A tyrosine sits on one strand of the target, with a leucine nearby and charged side chains to either side. The target is an FeS cluster biogenesis domain-containing protein from Alicyclobacillus, possibly just one domain of it, and the binder is a helical minibinder of 91 residues.

Target: MMMMLLTERCSHQLSKVQLAKDSYIRLSAEYEGGGCGCSVAVQMKVDERISEDECSVANGISFLMDKHSQAVLGDSVFELDFKDHLGYVLKTPNETLAYGIRLEQ

Starting binder: NPFFKSIEDLLEELYEIFGQFVDDEEFKELLEKFAESGSEEDLQQLLAFLMKKGKENEEIREVLKEIRQRYNEELFAKIIRVARHFIRRFQ

Computed backbone of the complex, before any changes:
């Protein structure tokens, strides 16, 4: 259902992070703001897996999404990118969903 | 570089341009107002600021030109998204 892909830039950036054995990266998403309602707040943090999580592995890194975040982001192939002036960037084939994401530990 | 550039590339450049003004208090006020309201009036004020402050900056001029040329309801919604993500840096 969820499929994570990493750009080469993102993989390189994540290789600098000291992840403990059996650590996961959680993508959390919430609808944000009023008005048009088009914004999604996305967080990345190191976390433990729970039974309800969807899990996808990319470049040996396991990514998690809970049911709420799956409902917010929908079914898609997600590409995680990184650029120095943008931070982590979450994309689908059709659009960029979030910019300026930081990995919280 | 804007020729054949996707809308998504344009939006990434806009985010980077916002970063050039992160310490400007007038910019912060304009951007936060736009991000909160989601109104075209507040966007126009924000873009006017960028045009004024960046008039000698070719990259800013090109981005603003591309936004004007490609402007529609979908691009507007995506510009709001960029602004709302960017203001998290002020929190």

All structures and binding outcomes here are predictions from modelled interfaces, and none is measured.

At the start, binder helix 1 lies against the target's L86 and that tyrosine, Y99, while helix 5 reaches from Y99 to S39. Each step makes substitutions in the parent, the best binder so far, which stays in place unless a variant beats it.

## Step 1: Along helix 5

Problem: Do I80V, R84I and R88Y together reduce predicted binding?

Solution: Yes, sharply. In the parent, R84 rests on the target's S39, while I80 and R88 only graze the surface, the latter near the target's E32. The variant has no reliable placement on the target. Removing two arginines near an acidic residue may be costly, but the three effects cannot be separated.

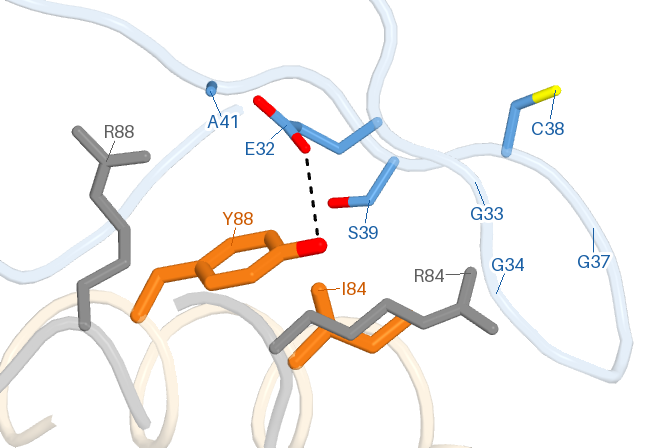
R84I and R88Y near the target's E32, S39 and A41, with old side chains gray, new ones orange and target residues blue. Throughout, dashed lines are the polar contacts of just the one model drawn; a bond that most other predictions lack is treated as absent in the text.

## Step 2: Two glutamates

Problem: Is E12L with E16D a neutral change?

Solution: No, it is predicted to be very detrimental. The parent's E12 forms salt bridges with the target's K83 and K91, and E16 lies against the target's H85 and L86. The model cannot settle on a complex for the variant. Leucine cannot pair with lysine and aspartate has less reach, so either could contribute.

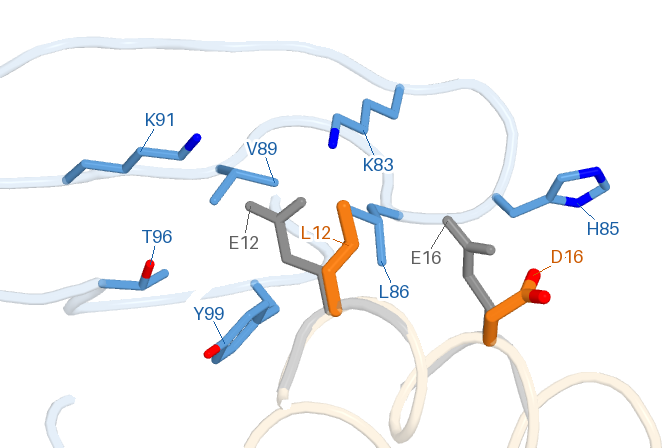
E12L and E16D, laid onto the parent's pose, near the target's K83, H85, L86 and K91.

## Step 3: Positions 16 and 85

Problem: Is E16V with H85T expected to enhance affinity, reduce it or leave it alone?

Solution: It greatly reduces predicted affinity. The binder's H85 hydrogen-bonds to the backbone of the target's V40 and sits against A98 and Y99. With it and E16 replaced, no dependable pose emerges. Valine and threonine both branch at the beta carbon, which suits helices poorly and may add to the cost.

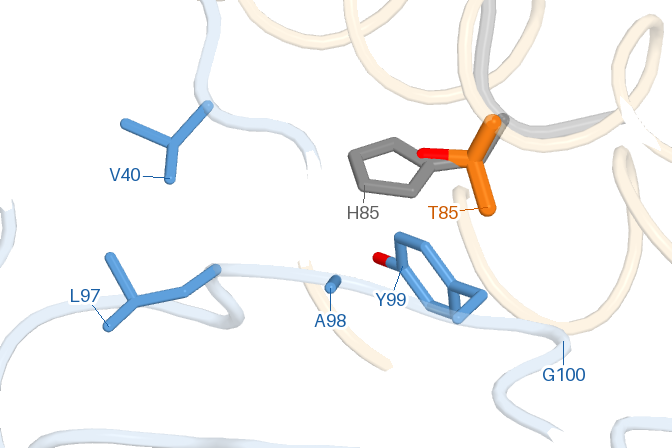
H85T near the target's V40, A98 and Y99.

## Step 4: Three charged positions

Problem: In what direction, if any, would E8M, E12K and R84M move binding?

Solution: Far downward, the model predicts. The parent's E8 hydrogen-bonds to the target's T96, a role methionine fills poorly, and K12 would bring positive charge toward the target's K83 and K91. R84 also loses its charge. Repulsion is a plausible cause, though the variant's pose is too uncertain to show it.

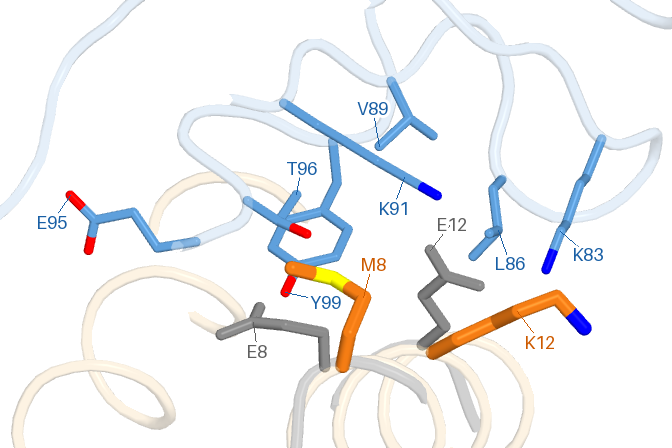
E8M and E12K, laid onto the parent's pose, near the target's K83, K91 and T96.

## Step 5: Position 85

Problem: A quick check on H85L: gain, loss or wash?

Solution: A large predicted loss, this time from a single substitution. Leucine's side chain cannot make histidine's hydrogen bond to the backbone of the target's V40, and no convincing complex remains. Along with step 3, this suggests that a branched side chain fits awkwardly against these target strands.

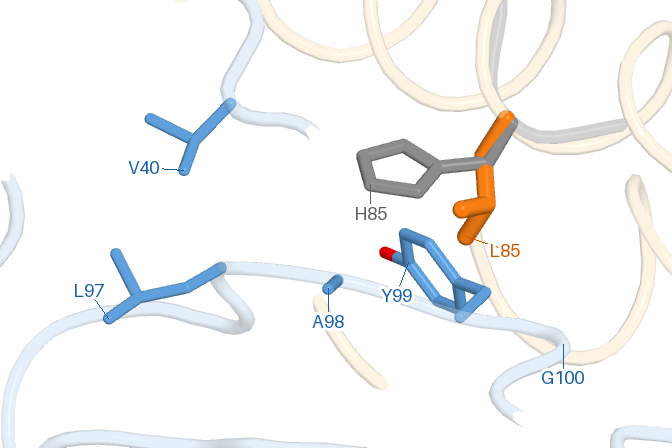
H85L, laid onto the parent's pose, near the target's V40, A98 and Y99.

## Step 6: Positions 77 and 88

Problem: Is the variant with A77G and R88Y likely to gain or lose affinity?

Solution: It is predicted to lose a great deal. A77 only brushes the target's C38, and R88 its E32 and A41, yet the variant finds no secure pose. Such light contacts explain little. Glycine may loosen the helix, and R88Y recurs from step 1, but neither is tested alone.

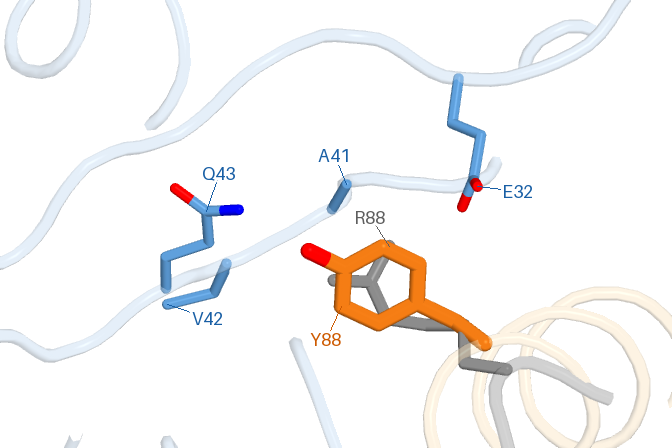
R88Y, laid onto the parent's pose, near the target's E32, A41 and Q43.

## Step 7: Position 19

Problem: Does G19Y reduce predicted binding?

Solution: No, it increases it. Glycine at this helix 1 position makes no lasting contact, whereas tyrosine lays its ring against the target's H85. Helix 5 engages further too: R81 meets the target's Y99, the binder's H85 bonds to that residue's backbone, and R88 settles on the target's A41. The added ring probably steadies the whole pose. This variant becomes the parent.

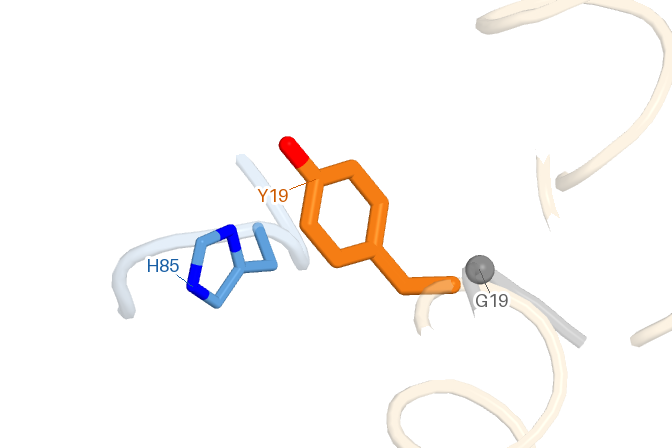
G19Y beside the target's H85.

## Step 8: Positions 11 and 16

Problem: Is L11E with E16G neutral for binding?

Solution: No, the prediction is strongly detrimental. L11 lies at the fringe of the target's Y99, and E16 covers the target's H85 and L86. The variant cannot be placed with confidence. A charge at a possibly sheltered position could be responsible, as could glycine's missing side chain and weak preference for helices.

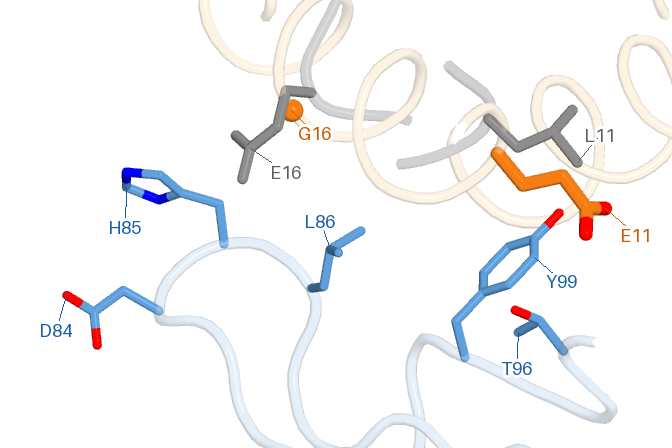
L11E and E16G near the target's H85, L86 and Y99.

## Step 9: Across both helices

Problem: How should Y15I, E16I and V82A be classed: affinity-enhancing, reducing or neutral?

Solution: Strongly affinity-reducing, by prediction. The parent's Y15 spans the target's L86 and Y99, with E16 also on L86 and V82 on Y99. Losing the ring and trimming the valine probably leaves this hydrophobic patch poorly covered, although there is no trustworthy pose to inspect.

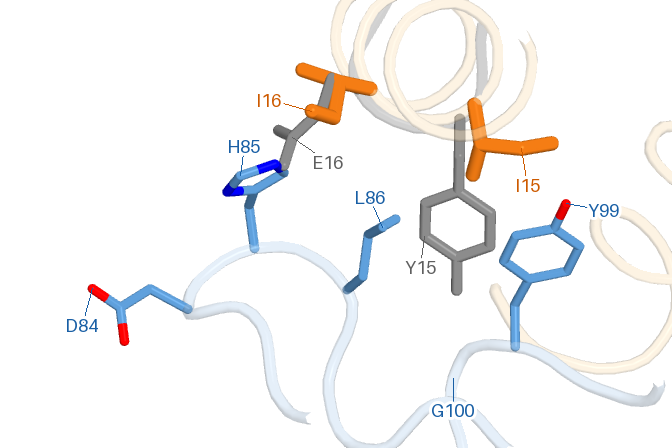
Y15I and E16I near the target's H85, L86 and Y99.

## Step 10: Position 89

Problem: Which way, if at all, would R89Y move binding?

Solution: Downward, in the model. Near the end of helix 5, R89 lies on the target's L86 and G100, and its backbone bonds to the target's R102, despite their like charges. Tyrosine trades these contacts for a hydrogen bond to the backbone of the target's H85, and the binder's H85 loses its bond to the target's Y99. In this setting, the lost contacts seem to outweigh any relief from repulsion.

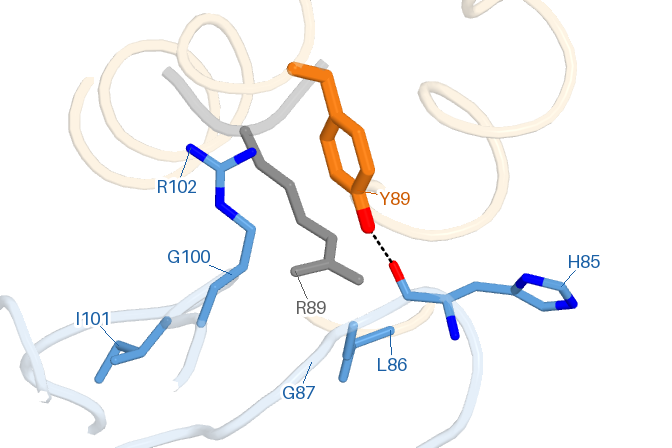
R89Y near the target's H85, L86, G100 and R102.

## Step 11: Three sites on helix 5

Problem: Gain, loss or wash for A77R, H85G and R89Y together?

Solution: A predicted gain. R77 reaches the target's C38, which alanine did not hold. G85 gives up histidine's hydrogen bonds and only skims the surface. Y89 now nestles against the target's H85, G87, G100 and R102, keeping the backbone bond to R102. The binder's Y15 gains a bond to the backbone of the target's H85, while E8 loses its bond to the backbone of the target's T96.

Since R89Y alone was unfavorable, context matters. Glycine, one turn away, may make room for the ring as leucine and threonine could not be expected to, but R77 may also contribute. All three are carried forward.

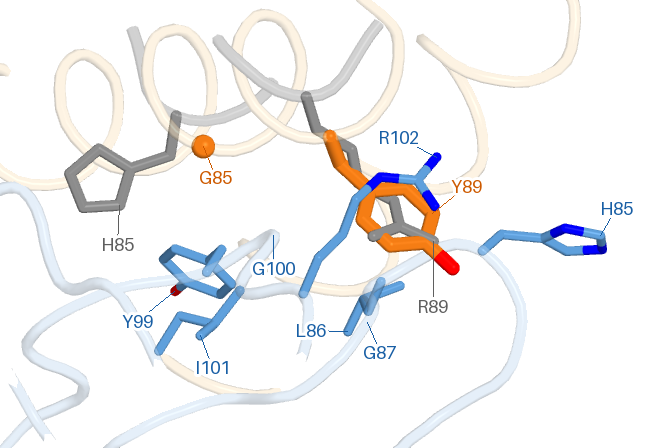
H85G and R89Y near the target's H85, G87, Y99, G100 and R102.

## Step 12: Position 8

Problem: Is E8H likely to raise or lower affinity?

Solution: It is predicted to lower it. Glutamate and histidine both hydrogen-bond to the target's T96, so the contacts do not explain the difference. The negative charge itself may be useful here.

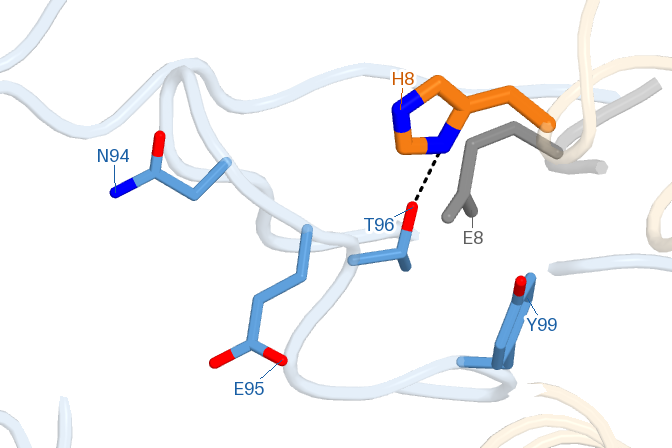
E8H near the target's E95 and T96.

## Step 13: Positions 15, 84 and 88

Problem: Do Y15I, R84N and R88V reduce predicted binding?

Solution: Yes, by a wide margin. I15 still touches the target's L86 and Y99 but loses the target's H85. N84 keeps a hydrogen bond to the target's S39 but no longer reaches E32 or G34, and V88 forfeits arginine's salt bridge to E32. The binder's E12 also parts from the target's K91 and L86. Shorter side chains appear to leave both helices less well anchored.

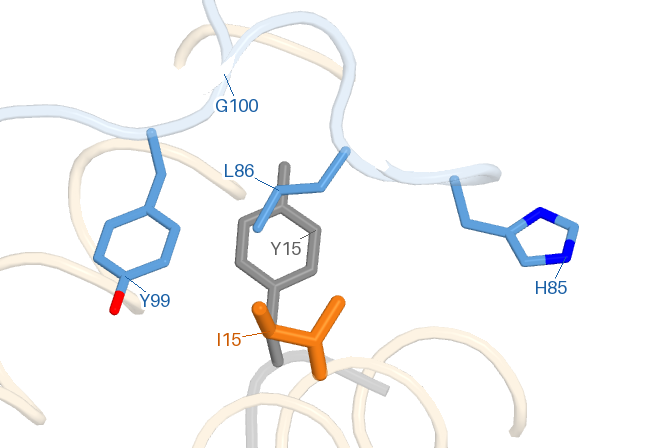
Y15I near the target's H85, L86 and Y99.

## Step 14: Positions 15 and 31

Problem: Is Y15F with L31A a neutral change?

Solution: No, it is predicted to be beneficial. F15 loses tyrosine's hydrogen bond but keeps a ring against the target's H85, L86 and Y99. Position 31, on helix 2, has no steady target contact before or after. The binder's E16 gains a hydrogen bond to the target's H85, E8 regains the backbone of T96, and Y89 meets L86. The ring may sit better without its hydroxyl, though L31A could act indirectly. Both enter the parent.

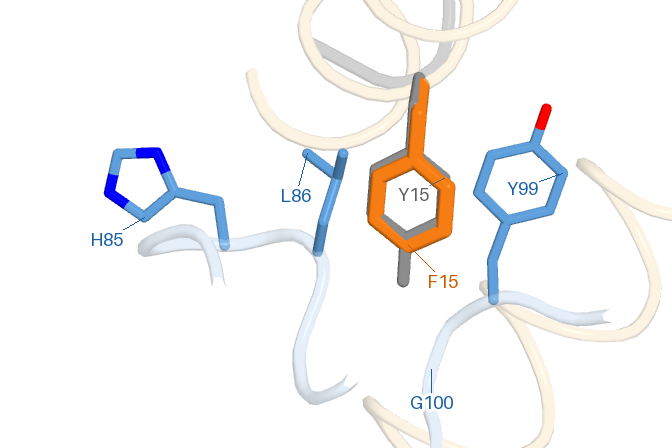
Y15F near the target's H85, L86 and Y99.

## Step 15: Positions 39 and 80

Problem: Would S39T with I80L enhance, reduce or preserve affinity?

Solution: It reduces predicted affinity. The binder's loop position 39 stays off the target, while L80 rests on the target's G37, where isoleucine had grazed C38. New hydrogen bonds even link the binder's G38 and R84 to the target backbone at C36 and E32, respectively. These added contacts do not account for the decline.

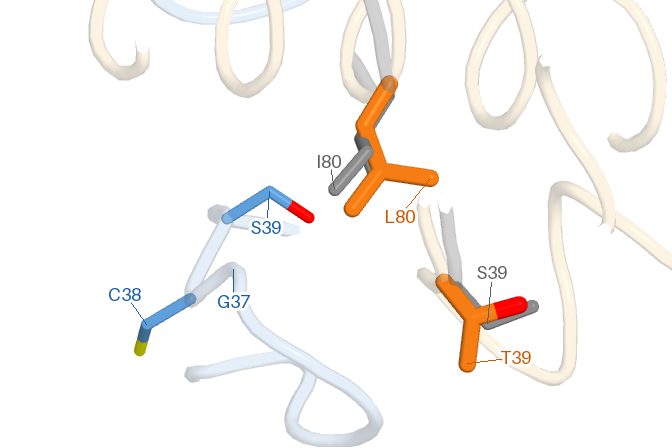
S39T and I80L in the binder, with the target's G37, C38 and S39.

## Step 16: Positions 69 and 90

Problem: In what direction, if any, would Q69R and F90Y shift binding?

Solution: Upward, by prediction. Position 69, on helix 4, has no lasting target contact either way. F90 leans on the target's H85, whereas Y90 hydrogen-bonds to its backbone. The binder's E16 now packs against that histidine as Y89 leaves it. The new hydroxyl is a plausible source of the gain, but it is not isolated from Q69R. Both are kept.

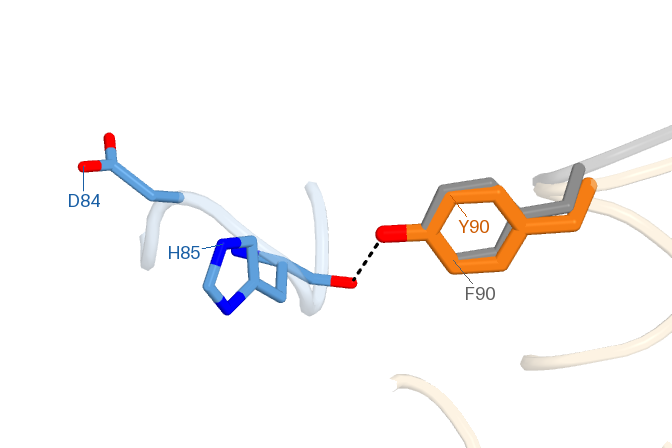
F90Y near the target's D84 and H85.

## Step 17: Position 15

Problem: Is F15Y a gain, a loss or a wash?

Solution: A predicted loss. Tyrosine touches the same target residues, H85, L86 and Y99, without recovering its earlier hydrogen bond, and the binder's E16 loses its hold on the target's H85. This single reversal supports phenylalanine's part in step 14, perhaps because the hydroxyl disturbs its neighbor's fit.

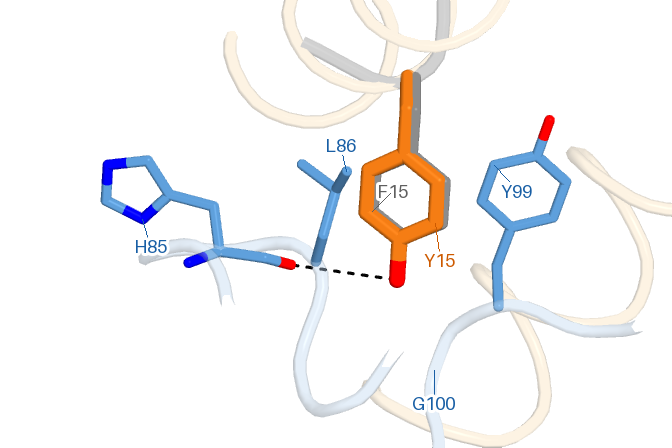
F15Y near the target's H85, L86 and Y99.

## What the target asks of a binder

The best design comes from step 16 and carries Y15F, G19Y, L31A, Q69R, A77R, H85G, R89Y and F90Y. Its modelled interface is confident, and its predicted binding is far better than the start's.

Final binder: NPFFKSIEDLLEELFEIFYQFVDDEEFKELAEKFAESGSEEDLQQLLAFLMKKGKENEEIREVLKEIRRRYNEELFRKIIRVARGFIRYYQ

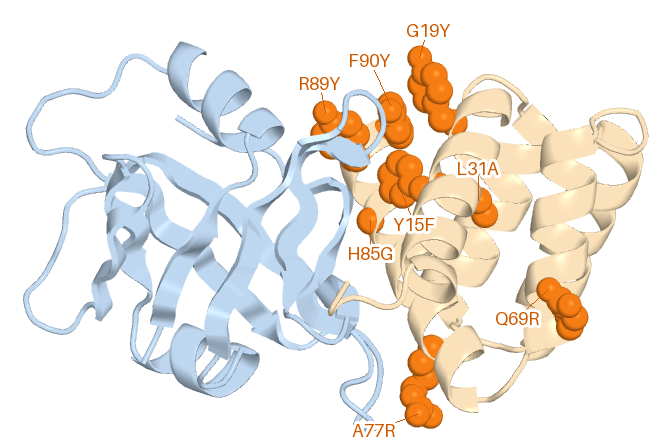
The whole final complex, with the target pale blue, the binder pale orange and side chains that differ from the start as orange spheres.

The predictions favor aromatic side chains around the target's H85, L86 and Y99: phenylalanine at binder position 15 and tyrosines at 19, 89 and 90, with V82 adding cover on Y99. Y89 is favored only in the company of G85 and R77.

Charged side chains surround this center. On helix 1, the models favor glutamates at 8, 12 and 16, facing the target's T96, its K83 and K91, and its H85, respectively. On helix 5, R81 pairs with the target's E95, R84 and R88 reach its E32, and R77 rests on its C38.

The predictions discourage leucine at binder position 85, histidine at 8 and a hydroxyl on the ring at 15. More tentatively, since these substitutions come only in combinations, they argue against isoleucine at 15, removing the charge at 12, replacing E16 and giving up the arginines at 84 and 88.